Designing a minibinder against a phosphoglycerate mutase

The target is phosphoglycerate mutase from an Acidimicrobiaceae bacterium.

Target sequence: MAATLIIFVRHGKTPTTGTKLPGRAPNLHLSNEGKSQAEIVAKEIENSSSSFLGSKVSAVYASPMERTQETAKPIAKTLNLRLRTLQGLNECDFGDWTGRRLRDLSKLKSWSIIQKQPSSFRFPNGESFTEMQNRMQKTVDKILERHPGETVVCVSHADPIKAILASAVGTPLDLFQRIVVGPCSTSVVLYTKERPLVLTLNSNGNFNGSLSS

Starting binder sequence: SEIEDFLEDLMEEFLDDLSDEGQDKEKLVNSYMRYAEQMVEYLLKEEGKDDEELLKEVRELIEELKEKLLNGDDDEVEELFKEFRDEMMALIKR

All structures and effects on binding described here are computed predictions, and none has been measured.

The E13N mutation is predicted to boost affinity for the target greatly. In the binder's first helix, Glu13 packs against the target's Leu86 and forms salt bridges with Lys142 and Arg146. The shorter, neutral Asn13 gives up those bridges, stays against Leu86, and hydrogen bonds to Gln87 and the backbone of Thr85. An amide can both donate and accept hydrogen bonds, which probably suits the edge of this target strand. This variant becomes the template, the design on which further mutations are made.

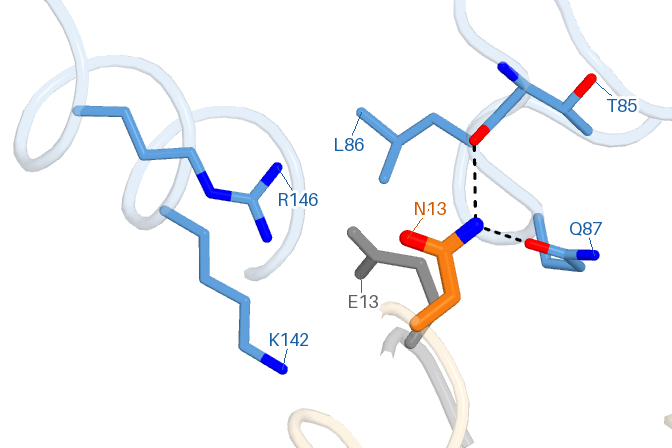
E13N, with the old side chain in gray, the new one in orange, and the target's Thr85, Leu86, Gln87, Lys142 and Arg146 in blue. Here and below, any dashes link polar atoms that lie close in one sampled model; the text goes by what most predictions agree on, which may be fewer bonds.

Binding-wise, the M39L variant is predicted to be severely impaired. Met39, in the binder's second helix, lies against the target's Pro64, Met65, Glu66 and Gln69, whereas leucine reaches only Gln69. Both residues are hydrophobic, so the likely difference is shape: the long, flexible methionine can follow a surface that branched leucine cannot. Met39 stays.

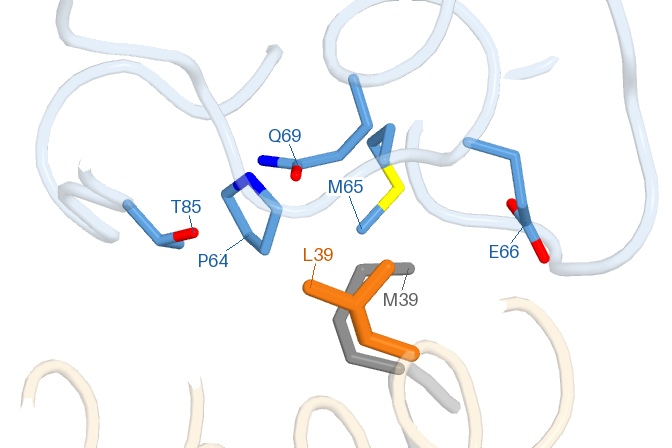
M39L beside the target's Pro64, Met65, Glu66, Gln69 and Thr85.

Carrying D9W, the modelled complex appears far less stable than the template. Asp9, in the first helix, makes a salt bridge with the target's Arg82 and a hydrogen bond to the backbone of Thr85. With tryptophan here, the binder cannot be placed reliably on the target. Losing the carboxylate and adding a bulky ring could both contribute, and the mutation is dropped.

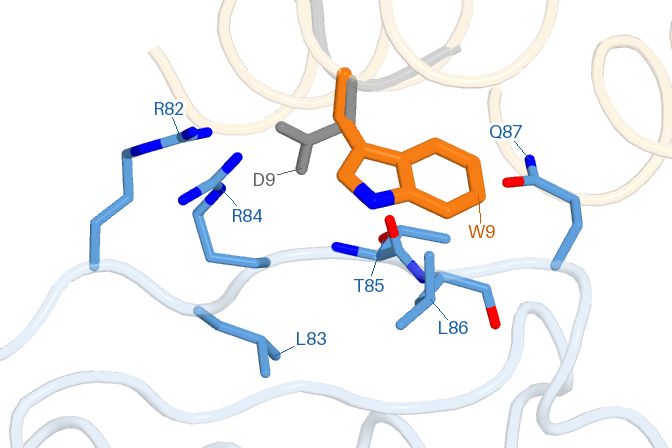
D9W laid onto the template's pose, near the target's strand around Arg82, Thr85 and Gln87.

For the D20L/Y35W variant, binding to the target probably deteriorates sharply. The binder's loop residue Asp20 loses its salt bridge to the target's Lys142, and leucine finds no lasting partner. In the second helix, Trp35 keeps the tyrosine's packing on the target's Pro64 and Gln87 and adds Thr85. Elsewhere, binder Asn13 gains a bond to the Gln87 backbone, but binder Phe6, Asp17 and Gln38 lose touch with the target's Thr85, Lys142 and Met65, respectively. The interface may have shifted, though neither mutation can be singled out. Both are discarded.

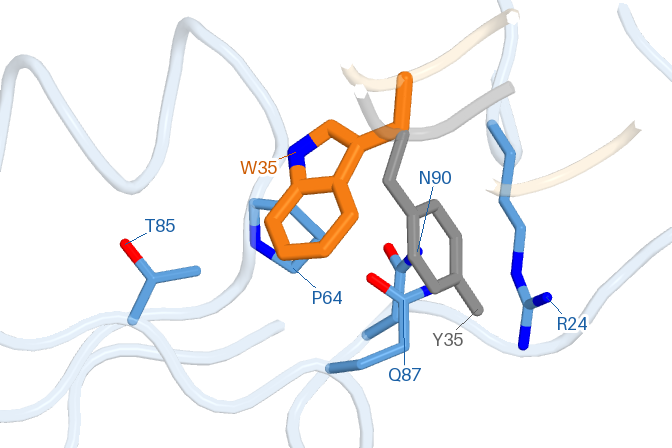
Y35W among the target's Arg24, Pro64, Thr85, Gln87 and Asn90.

The D9L/Y35I pair is expected to compromise affinity heavily. Leucine cannot reproduce the polar bonds from Asp9 to the target's Arg82 and Thr85, and isoleucine replaces the ring that rests on the target's Pro64 and Gln87. No dependable binding arrangement emerges. The result fits a need for aspartate at position 9, but Ile35 may share the blame. The template is unchanged.

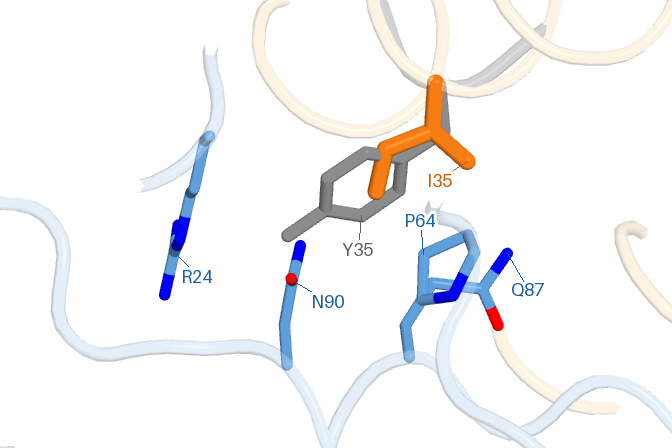
Y35I laid onto the template's pose, with the target's Arg24, Pro64, Gln87 and Asn90.

In terms of predicted binding, the R34Q variant is essentially unchanged. Neither arginine nor glutamine at this second-helix position keeps a consistent contact with the target here, which probably explains why removing the charge matters little. The template retains Arg34.

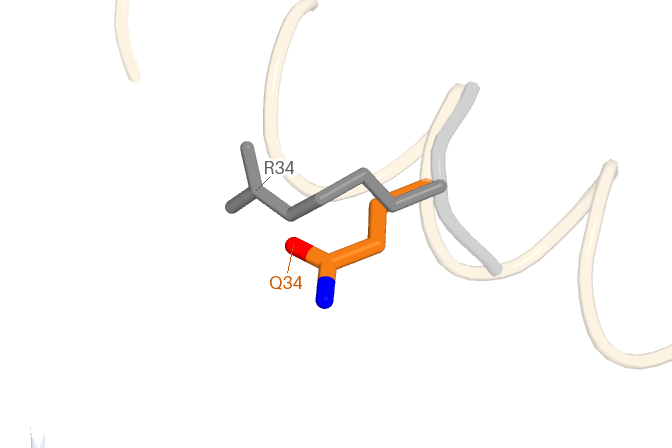
R34Q, with no target residue near enough to be drawn.

With F6N, the computed complex looks much less stable than the template. Phe6, in the first helix, packs on the target's Thr85, and with asparagine in its place the binder has no well-defined position on the target. A small polar side chain presumably cannot replace the ring's broad nonpolar surface, which may also help the binder's helices pack together. Phe6 is kept.

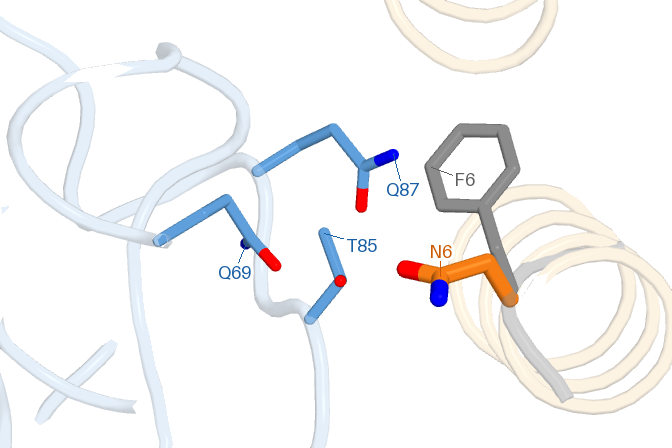
F6N laid onto the template's pose, near the target's Gln69, Thr85 and Gln87.

For the Y42F/L43Y variant, binding to the target probably improves. Both positions are in the second helix. Tyr42 packs on the target's His29, Glu66 and Glu70 and hydrogen bonds to Lys73; phenylalanine loses that bond but keeps the packing and extends it to Gln69. Leu43 only grazes the target's Lys73, while Tyr43 hydrogen bonds to Gln69. Binder Asn13, meanwhile, slips off the target's Leu86. Closer engagement of Gln69 may explain the gain, though the credit cannot be divided between the mutations. Both enter the template.

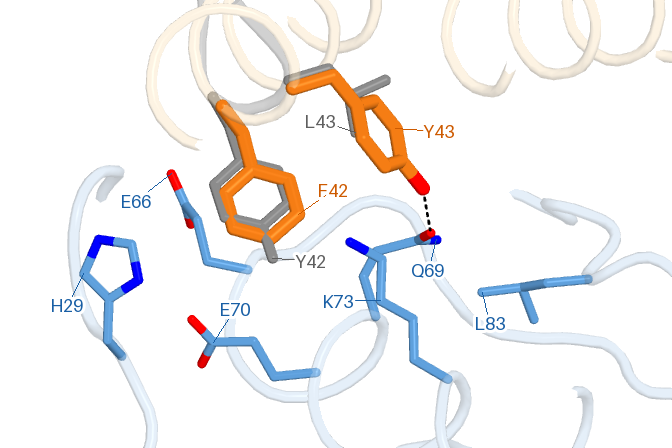
Y42F/L43Y with the target's His29, Glu66, Gln69, Glu70, Lys73 and Leu83.

The Y32N mutation is predicted to weaken affinity drastically. In the template, Tyr32 of the second helix packs against the target's Gln87. The variant docks differently, with Asn32 hydrogen bonding to the target's Arg100. That bond belongs to another arrangement and should not be read as an addition to the existing interface. The ring likely helps hold the original placement, and it stays.

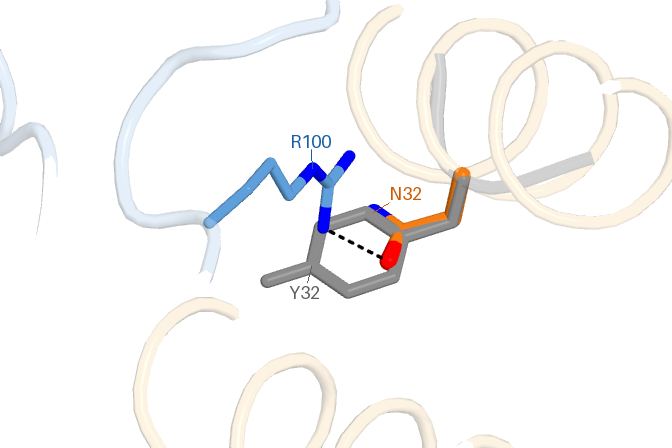
Y32N near the target's Arg100, with the old binder laid onto the new pose.

As for binding, the M39F/F42M variant is modelled as badly impaired. The template's Met39 and Phe42 together cover the target's surface from Pro64 to Glu70, along with His29. Swapping them leaves no trustworthy docking arrangement, even though the binder's composition is identical. Side-chain shape at each site seems to matter, but either mutation or both could be responsible. Neither is adopted.

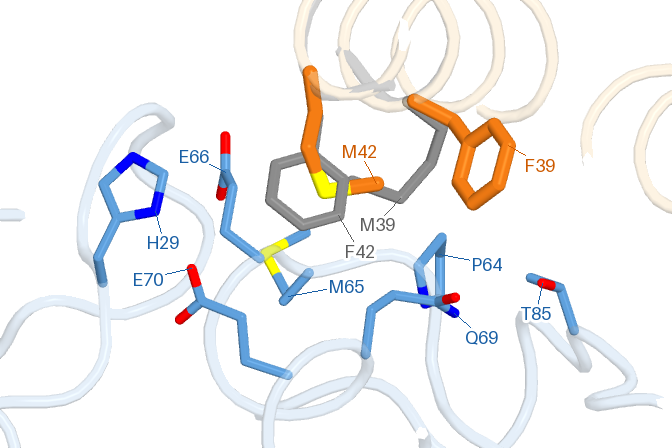
M39F/F42M laid onto the template's pose, with the target's His29, Pro64, Met65, Glu66, Gln69, Glu70 and Thr85.

Carrying N13I, the predicted complex appears far less stable than the template. Isoleucine's side chain cannot make the hydrogen bond from Asn13 to the target's Thr85 backbone, and the binder's placement becomes uncertain. Since asparagine also outperforms glutamate, this site appears to favor a short, neutral, polar group. Asn13 remains.

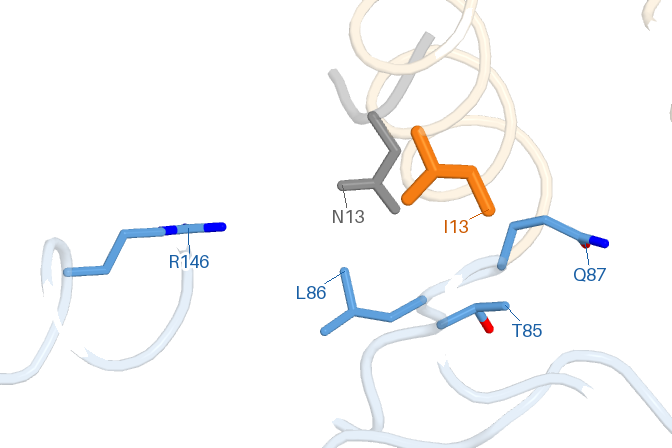
N13I beside the target's Thr85, Leu86, Gln87 and Arg146.

For the Q38E variant, binding to the target probably deteriorates a great deal. Gln38, in the second helix, packs on the target's Pro26, Met65 and Glu66 and hydrogen bonds to Glu66. Glutamate has nearly the same shape but would put a negative charge beside that acidic residue. Repulsion plausibly explains why the binder docks differently, with Glu38 against the target's Leu108. The template keeps Gln38.

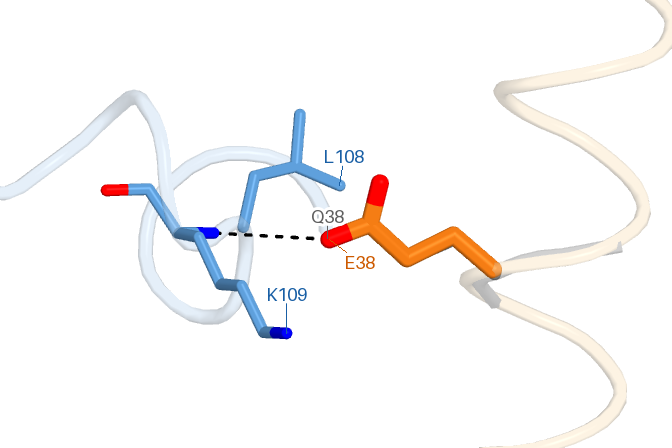
Q38E near the target's Leu108 and Lys109, with the old binder laid onto the new pose.

The F42E mutation is expected to compromise affinity severely. Phe42 lies across the target's His29, Glu66, Gln69 and Glu70, and with glutamate no convincing complex is found. The mutation removes a packing surface and brings a carboxylate toward the target's glutamates, and both effects are likely to hurt. Phe42 is retained.

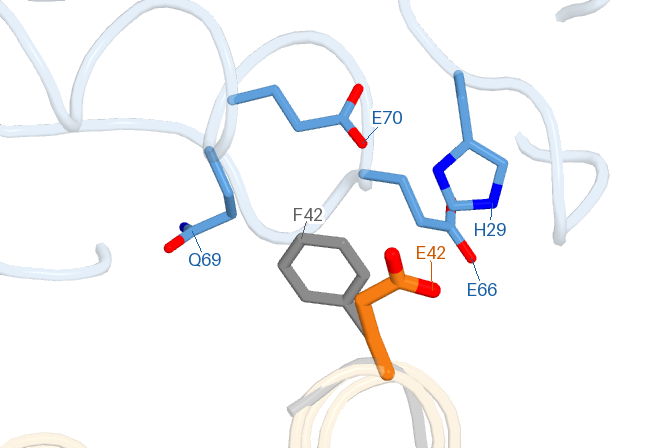
F42E laid onto the template's pose, facing the target's His29, Glu66, Gln69 and Glu70.

Binding-wise, the Y35S variant is predicted to be improved. Tyr35 packs on the target's Pro64 and Gln87; the much smaller serine still touches Pro64 and hydrogen bonds to Gln87. Elsewhere, binder Asp9 now packs on the target's Thr85 and binder Asn13 regains Leu86, although binder Lys27 comes near the similarly charged Arg122 of the target. Removing bulk may let the first helix settle against the target strand. Ser35 joins the template.

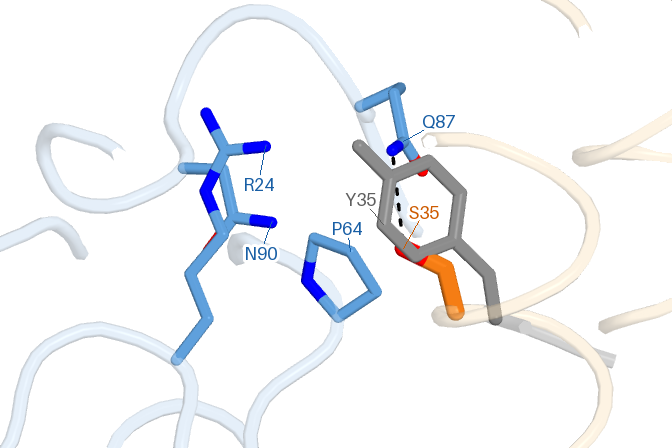
Y35S among the target's Arg24, Pro64, Gln87 and Asn90.

With Q38T, the modelled complex appears about as stable as the template. Threonine loses glutamine's hydrogen bond to the target's Glu66 and only brushes Pro26, Pro64, Met65 and Glu66. Binder Asp9 and Met39 also lose packing on the target's Thr85 and Glu66, respectively. The contacts alone do not explain why this costs so little. The tolerance does suggest that Q38E suffers from its charge more than from a missing hydrogen bond. Gln38 stays.

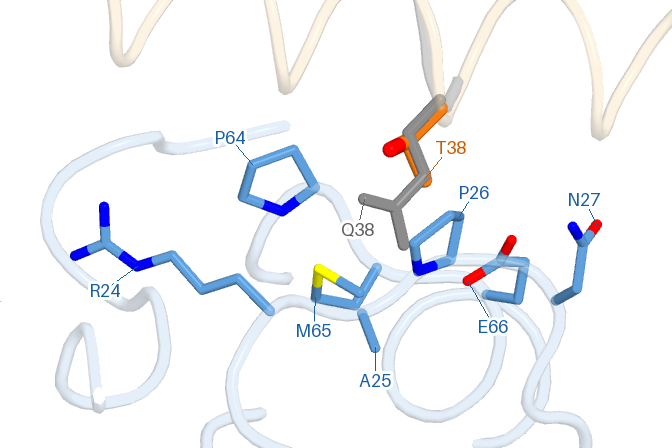
Q38T near the target's Arg24 to Asn27 loop and Pro64, Met65 and Glu66.

For the K27R variant, binding to the target probably remains about the same. Lys27, in the second helix, sits near the target's positively charged Arg122. Arginine adds a salt bridge to the target's Glu131 but keeps the unfavorable neighbor, and an exposed ion pair may be worth little. The mutation is not carried forward.

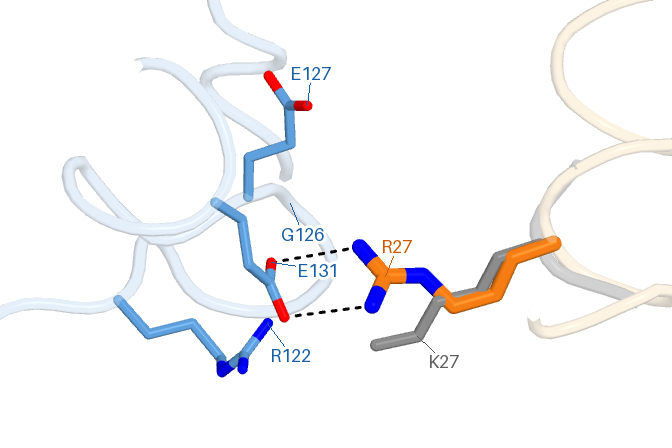
K27R with the target's Arg122, Gly126, Glu127 and Glu131.

The best design overall carries E13N/Y35S/Y42F/L43Y. It has a confidently modelled interface and is predicted to bind far better than the starting design.

Final binder sequence: SEIEDFLEDLMENFLDDLSDEGQDKEKLVNSYMRSAEQMVEFYLKEEGKDDEELLKEVRELIEELKEKLLNGDDDEVEELFKEFRDEMMALIKR

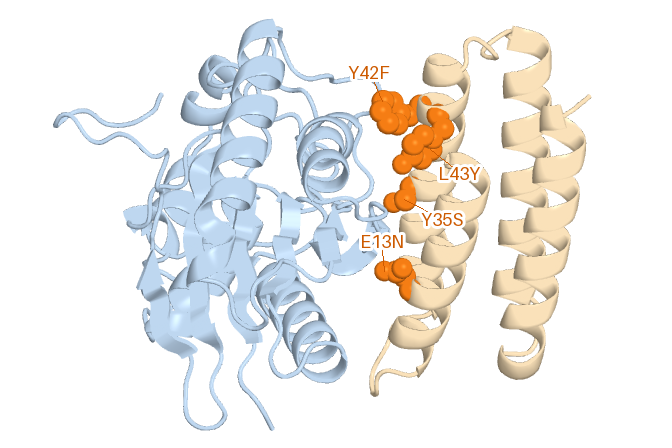
The final complex, with the target in pale blue, the binder in pale orange, and side chains that differ from the start as orange spheres.

The predictions favor a binder that engages two neighboring patches of this target. Along the target's Arg82 to Gln87 stretch, they favor aspartate at binder position 9 and asparagine at 13, both bonding to the backbone, supported by aromatic rings at 6 and 32. At binder position 35, a small serine that touches the target's Pro64 and bonds to Gln87 does better than tyrosine. Over the target's Pro64 to Glu70 patch, the preferred binder residues are a flexible methionine at 39, phenylalanine at 42 paired with tyrosine at 43, and a neutral polar residue such as glutamine or threonine at 38.

At the margin, binder Asp16, Asp17 and Asp20 pair with the target's Arg146 and Lys142, though their individual value is not established. Binder positions 27 and 34 tolerate the substitutions tried, even though Arg34 reaches the target's Asp93 in the final model. The predictions argue against putting negative charge at binder positions 38 or 42, near the target's Glu66 and Glu70, against hydrophobic replacements at 9 or 13, against trading the rings at 6 or 32 for a small polar residue, and against assuming that leucine can stand in for Met39.